# Side-chain swaps in a minibinder against the LeuA allosteric domain

The target is a Mycobacteriaceae protein containing the allosteric (dimerisation) domain of 2-isopropylmalate synthase, LeuA. Its binding site consists of a β-strand with a backbone edge available for pairing, a neighbouring helix and the loop leading into that helix.

Target sequence: MTITTTTFTGPRFADFFDTPLPRGLRELAGGMSWDDVAATFASGAGPVALSDRTIASLAAQPAPIAALTAMLYDTGIAVEMLNFHQLRAGGQTATFIRGTDGMHTQWAIGWSESPTESALRAFIACANRLAA

Starting design, a 72-residue minibinder: HLNLDGVEDLEIYLRRKISPETGRPYYVALVVVYDENGKAWSSEREFDTKDFAIAMQLIEAQIAFLANKMRQ

Modelled complex:
């Protein structure tokens, strides 16, 4: 028996974007479906659980990502961004962040119709993935 | 409120470096904004701080500057 097609059946995640994905993310996510990427990189599970109302409030500040970073530091969660990529995909904006807590690095993804909220969601996901 | 009108894609590359003269950490940030035609505006700046939240505040100002420049 030859099994040569155990790959994804739907459109590949990378195919939704006009520009190449960040190289590190392409190497990690190569061939993954949209659903697999969401389950892997955009999971909300973890110590950082912010309501949609709080995310919208942060997004309205002059420096939203800095505000989120300071809020997390006040609770003892240290996350620094290394790479940030933001791409439009239809009516959504996808944000890809590679971040570190000084010990480990993780990629994370967020999206929203709002580019700013997309970035905040990616940063939250990154913090949660680093804490896992 | 950060105004990203007209920005199709946005990239930030941030590295924490050590000053050879002082031994202290600082940040180098390359920011690139793209319009819908793929034209790019970029800026690389150094921030003399060890506080990432302050560095992000400065990066967000850098983004706003580039987005304004792109729209003109």
């Amino acid at each position: 028996m030859t099994i040569t097609t155990t790959t994804f059946t739907g459109p590949r995640f990378a195919d939704f974007f006009d520009t190449p994905l960040p190289r590190g993310l392409r190497e990690l996510a190569g061939g993954m479906s949209w659903d697999d990427v969401a389950a892997t990189f955009a999971s909300g599970a973890g110590p950082v659980a912010l309501s949609d109302r709080t995310i919208a409030s942060l997004a309205a500040q002059p420096a939203p990502i800095a505000a989120l970073t300071a809020m997390l530091y006040d609770t003892g969660i240290a996350v620094e961004m290394l790479n940030f990529h933001q791409l439009r995909a239809g009516g959504q904006t996808a944000t890809f962040i590679r971040g570190t807590d000084g010990m480990h690095t993780q990629w994370a993804i967020g999206w929203s119709e709002s580019p700013t909220e997309s970035a905040l969601r990616a940063f939250i996901a990154c913090a949660n993935r680093l804490a896992a | 409120h950060l105004n990203l009108d007209g920005v199709e894609d946005l990239e930030i590359y941030l590295r924490r470096k050590i000053s050879p003269e002082t031994g202290r950490p600082y940040y180098v940030a390359l920011v690139v904004v793209y319009d819908e035609n793929g034209k790019a505006w970029s800026s690389e700046r150094e921030f003399d701080t060890k506080d990432f939240a302050i560095a992000m505040q400065l990066i967000e100002a850098q983004i706003a500057f580039l987005a304004n420049k792109m729209r003109q």

In the starting design, the binder's first strand pairs with target L82, F84 and Q86, while its helix lies against target I65, A66, T69 and M81. All structures and binding effects described here are computed rather than measured. Each round makes one swap in the binder and compares it with the current lead, the best design up to that point.

## Round 1: E11Q

E11Q, in the binder's first strand, is predicted to improve binding and is carried forward. Both side chains rest against target H85, so the contacts do not explain the gain. Glutamine keeps the shape of glutamate without its charge, which may ease repulsion in a binder segment that also holds E8 and D9.

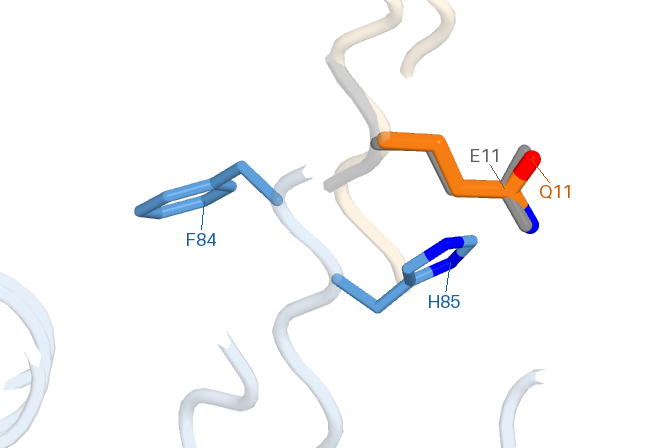
E11Q beside target F84 and H85, with the old side chain in gray, the new one in orange and target residues in blue. Only one of the repeated predictions is pictured each time, with dashes for its possible hydrogen bonds; the discussion ignores those that don't recur across predictions.

## Round 2: E60L

With E60L in the binder helix, predicted affinity is lower, and E60 stays. The glutamate lies against target A63, P64 and I65 and hydrogen-bonds to the backbone of I65 and A66. Leucine only grazes A63 and A66, and the binder sits differently. A carboxylate suits the exposed backbone NH groups at the start of a helix, so losing this cap probably removes an anchor.

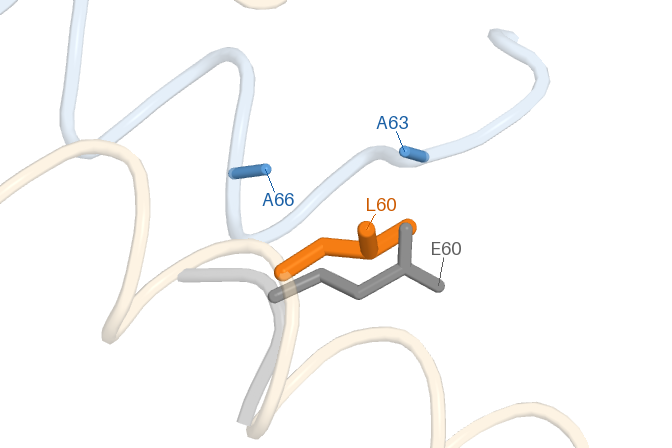
E60L near target A63 and A66, with the old binder superimposed on the new pose.

## Round 3: L14V

The first-strand swap L14V is predicted to improve binding greatly, and this variant becomes the current lead. Valine keeps leucine's contact with target M81 and its backbone hydrogen bonding to L82. Elsewhere, binder H1 gains a backbone bond to target Q61, binder Y27 settles against target E80, and binder A53 reaches target Y73. The smaller, β-branched valine favours strand geometry and may let the whole binder seat better.

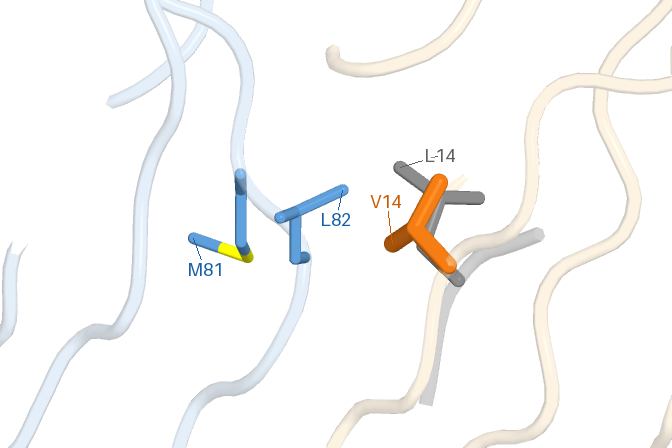
L14V with target M81 and L82.

## Round 4: L10F

Predicted affinity is much lower with L10F, also in the first strand, and the swap is dropped. L10 lies against target F84 and pairs through its backbone with Q86. The variant cannot be placed reliably on the target, so its contacts are unknown. One possibility is that the rigid ring does not fit the space beside F84.

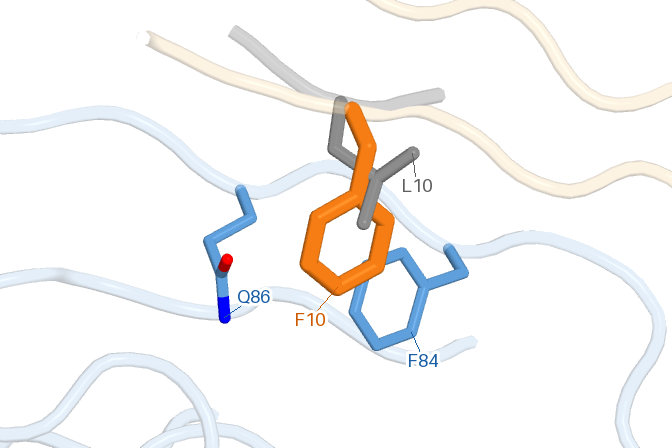
L10F near target F84 and Q86, with the variant superimposed on the earlier design's pose.

## Round 5: H1M

At the binder's N-terminus, H1M is predicted to be harmless but no better, so H1 stays. Methionine preserves the backbone hydrogen bond to target Q61 and adds a contact with A60. A small nonpolar contact at a presumably mobile chain end seems to be worth little.

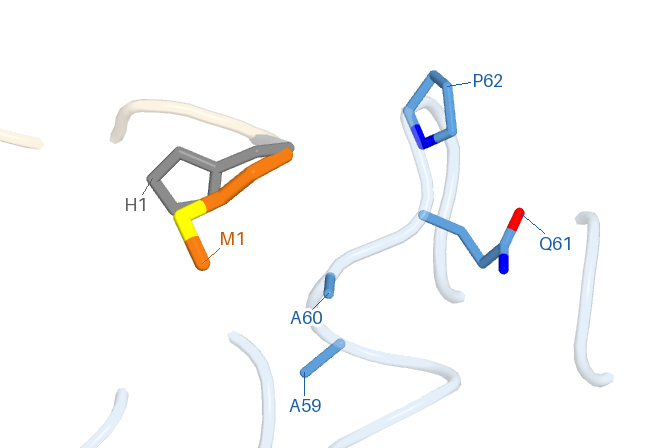
H1M beside target A59, A60, Q61 and P62.

## Round 6: I12V

I12V, in the middle of the first strand, leaves predicted affinity about the same and is not kept. Valine retains the contacts with target M81 and F84 and the backbone pairing with F84. Binder Q57 gains a contact with target A63, while binder H1 loses its bond to Q61. Either β-branched side chain appears to cover this hydrophobic patch adequately.

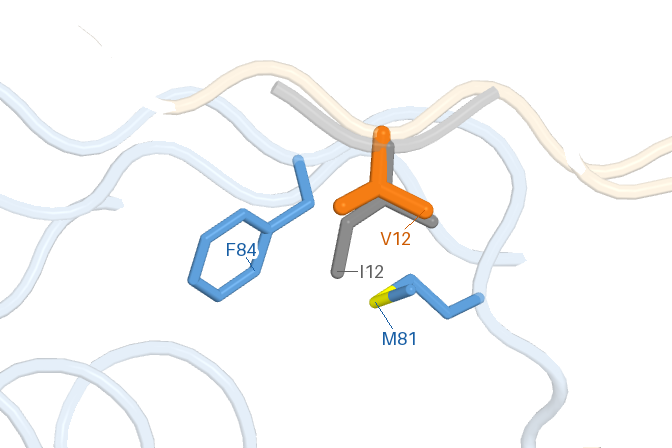
I12V with target M81 and F84.

## Round 7: E8Y

The swap E8Y, at the start of the first strand, is predicted to be neutral, and the current lead stands. Glutamate and tyrosine both lie alongside target R88. Since an uncharged ring does as well as an acid, attraction to the arginine's charge probably contributes little here.

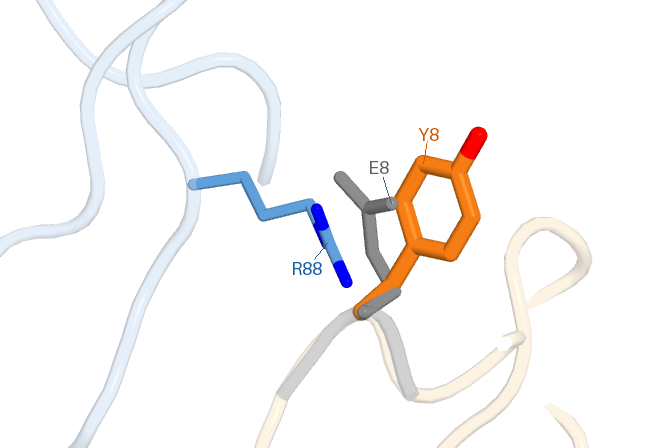
E8Y next to target R88.

## Round 8: M56I

M56I, in the binder helix, is predicted to impair binding severely and is rejected. M56 touches target I65, A66 and M81, bridging the helix and strand of the site, whereas the variant has no dependable placement. Flexible, unbranched methionine plausibly reaches where the shorter isoleucine cannot, and β-branching is also less favourable in a helix.

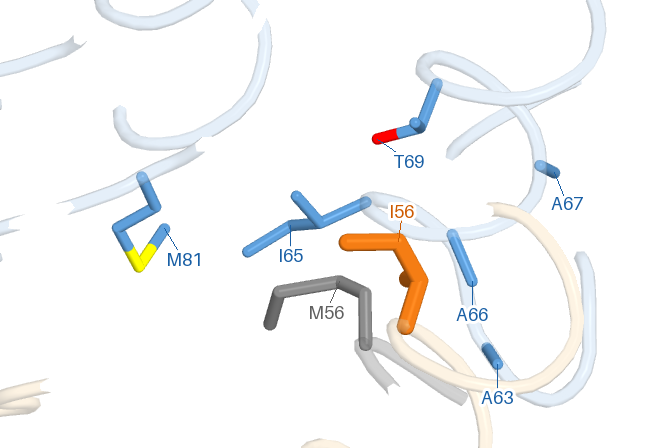
M56I among target A63, I65, A66, A67, T69 and M81, with the variant superimposed on the earlier design's pose.

## Round 9: A53S

Predicted affinity is essentially unchanged by the helix swap A53S, so alanine remains. A53 meets T69, A70 and Y73 on the target helix. Serine keeps T69 and A70 but loses Y73, and the bond from binder H1 to target Q61 also disappears. Neither lost contact seems essential.

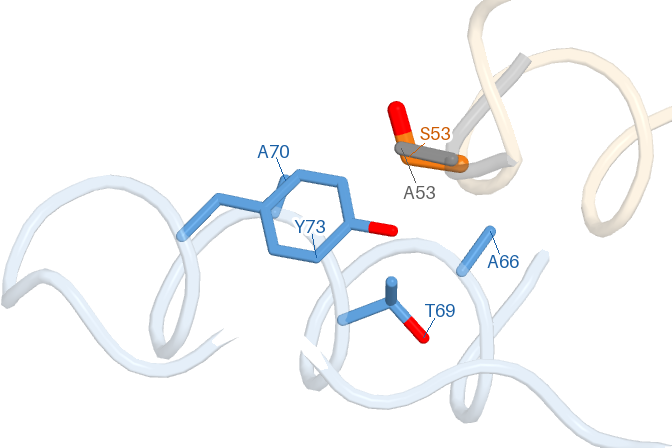
A53S facing target A66, T69, A70 and Y73.

## Round 10: I12W

I12W is predicted to be harmful, and the current lead keeps I12. Tryptophan maintains the contacts with target M81 and F84, including the backbone pairing. Binder Y13 also gains a contact with target N83, and binder V14 and R15 gain interactions with target L82. The contacts therefore do not explain the decline. Given that valine is tolerated here, the bulky ring may fit only with strain.

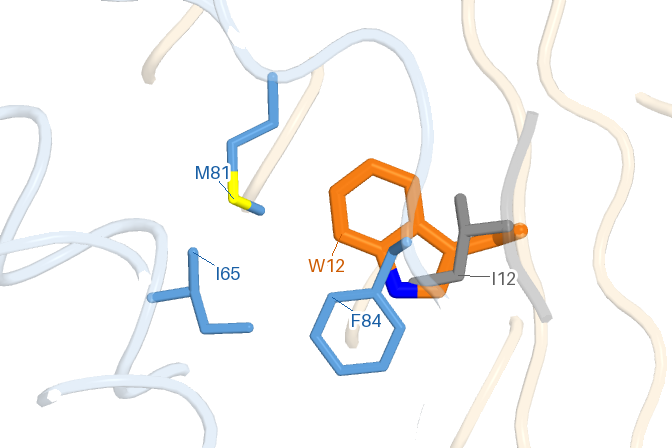
I12W with target I65, M81 and F84.

## Round 11: D9R

Predicted affinity is higher with the first-strand swap D9R, which joins E11Q and L14V in the current lead. Both residues touch target L87, but the neighbouring binder E8 now forms a backbone hydrogen bond with target R88. Aspartate is a poor strand former, so arginine may help the pairing extend. The change in charge could also contribute.

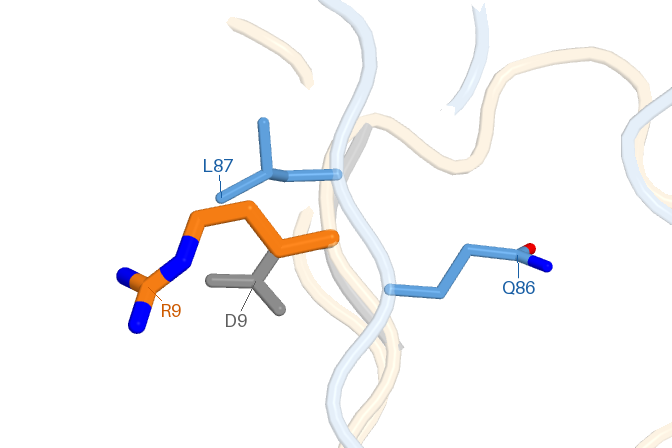
D9R beside target Q86 and L87.

## Round 12: V14I

V14I makes little difference to predicted binding and is not adopted. Isoleucine keeps the contact with target M81 and the backbone pairing with L82. It also leans against L82, while binder Q57 loses touch with target A66. Since isoleucine matches valine and is the same size as leucine, β-branching is a likelier reason than smaller size for the gain in round 3.

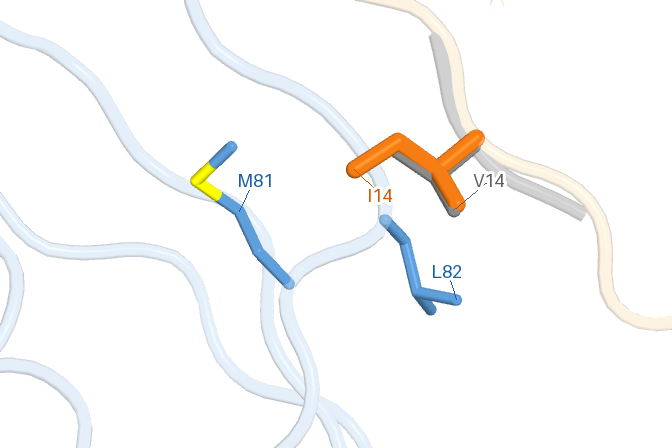
V14I with target M81 and L82.

## Round 13: L4D

In the binder's N-terminal loop, L4D is predicted to be very harmful, so L4 stays. The backbone of L4 hydrogen-bonds to target R88. Aspartate makes no lasting contact, and the binder shifts position. Although an acid might seem a good partner for arginine, the nonpolar leucine may be needed to hold the loop in a shape that presents its backbone.

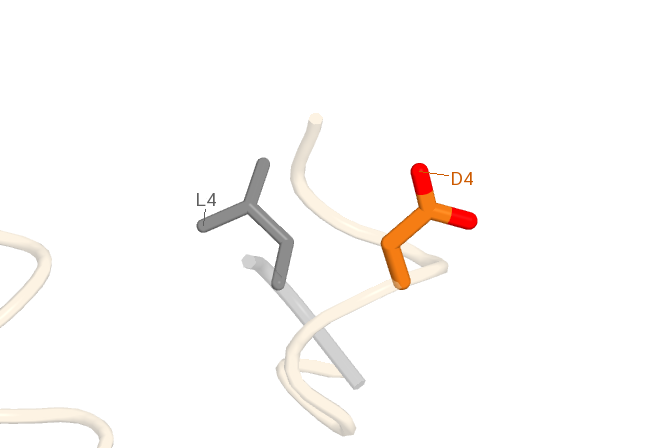
L4D, with the old binder superimposed on the new pose and no target residue near enough to draw.

## Round 14: V7A

V7A, in the same loop, gives much lower predicted affinity and is discarded. V7 also hydrogen-bonds to target R88 through its backbone. Alanine has no consistent contact with the target, and the binder docks differently. Because alanine offers the same backbone atoms, the valine side chain probably acts indirectly, by supporting the loop.

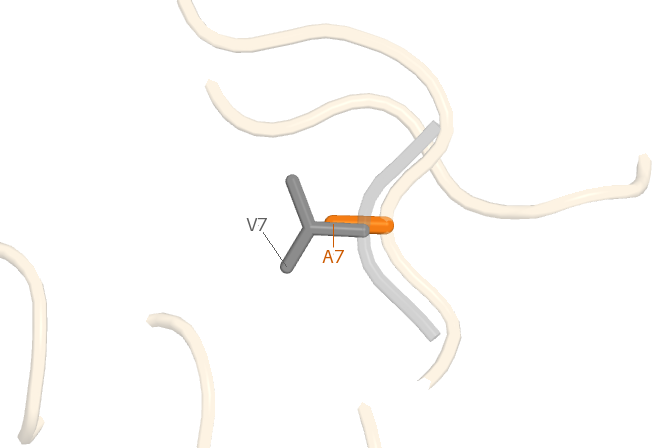
V7A, with the old binder overlaid on the new pose and no target residue within drawing range.

## Round 15: L10F

L10F, this time in a design carrying R9, is again predicted to impair binding severely and is not kept. Phenylalanine sustains neither leucine's contact with target F84 nor its pairing with Q86. Binder E8 also loses its backbone bond to target R88, and binder A53 its contact with Y73. The same result in two backgrounds suggests that the ring itself fits poorly.

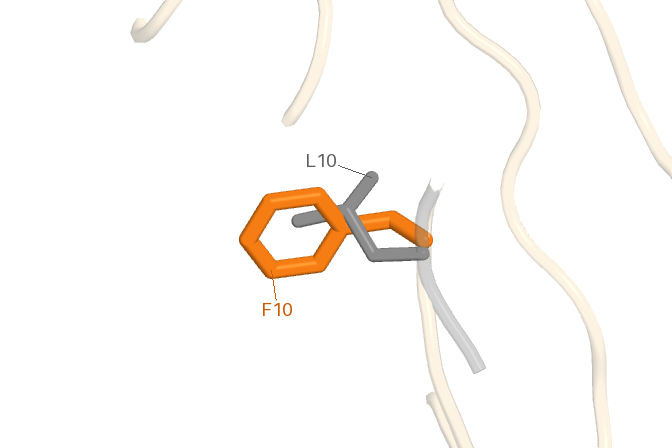
L10F, with the old binder superimposed on the new pose and no target residue close enough to show.

## Round 16: A53K

The helix swap A53K is predicted to be harmless, with no gain, and the current lead is unchanged. Of alanine's target partners T69, A70 and Y73, lysine retains only A70. Together with the serine result, this suggests a position at the rim of the interface, where a long, charged side chain can turn toward solvent.

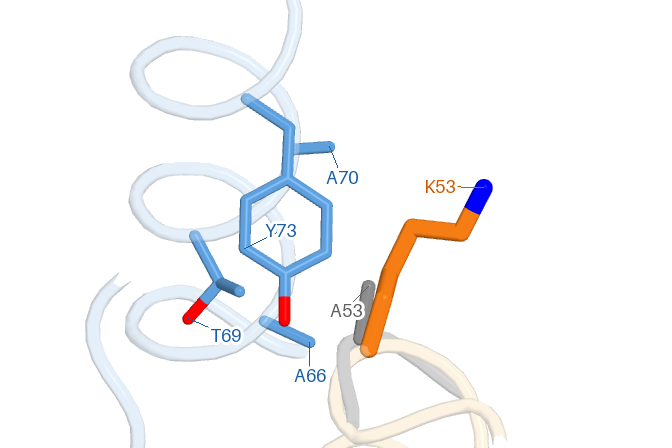
A53K facing target A66, T69, A70 and Y73.

## Round 17: L10A

With L10A in the first strand, predicted affinity is far lower, and leucine is retained. The contact with target F84 and the backbone pairing with Q86 no longer hold, and the binder takes up another position. Alanine probably fills too little of a space for which phenylalanine is too large or too rigid.

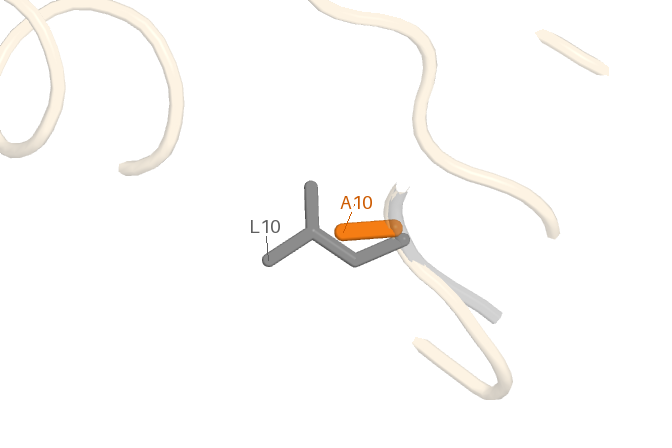
L10A, with the old binder overlaid on the new pose and no target residue near enough to show.

## The final design and what the target favours

The best design overall is the one from round 11, carrying D9R, E11Q and L14V. Its predicted affinity is much higher than that of the starting design, and its interface is modelled with confidence.

Final sequence: HLNLDGVERLQIYVRRKISPETGRPYYVALVVVYDENGKAWSSEREFDTKDFAIAMQLIEAQIAFLANKMRQ

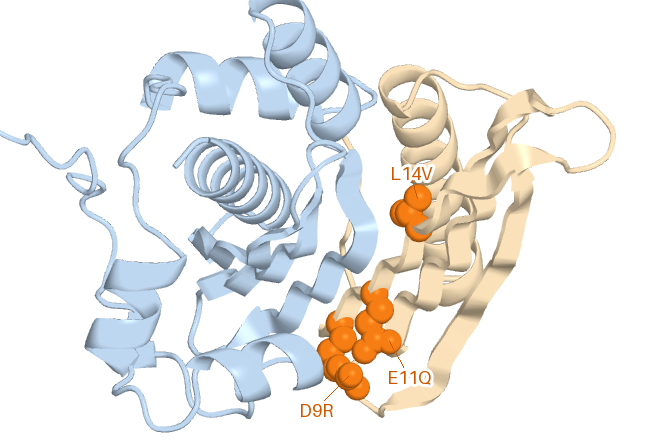
The final complex, with the target in pale blue, the binder in pale orange and side chains that differ from the start as orange spheres.

The predictions favour a binder strand that pairs with the target backbone from L82 to R88 and covers target M81 and F84 with aliphatic side chains. On the binder, this means leucine at position 10 and valine or isoleucine at 12 and 14. Arginine at 9 and glutamine at 11 are preferred to the starting acids. In the preceding loop, L4 and V7 are worth keeping, probably because they position the backbone for target R88.

On the binder helix, the predictions favour methionine at 56, between target I65, A66 and M81, and glutamate at 60 to cap the target helix. Binder Y13, Y27, F52 and Q57 also contact the target, but no swap tests them. Binder positions 1, 8 and 53 tolerate the swaps tried.

The changes predicted to be harmful, and so best avoided, are phenylalanine or alanine at 10, tryptophan at 12, a return to leucine at 14, aspartate at 4, alanine at 7, isoleucine at 56 and leucine at 60. Added contacts alone do not reliably raise predicted affinity, and side-chain shape and support for backbone hydrogen bonds appear to matter more.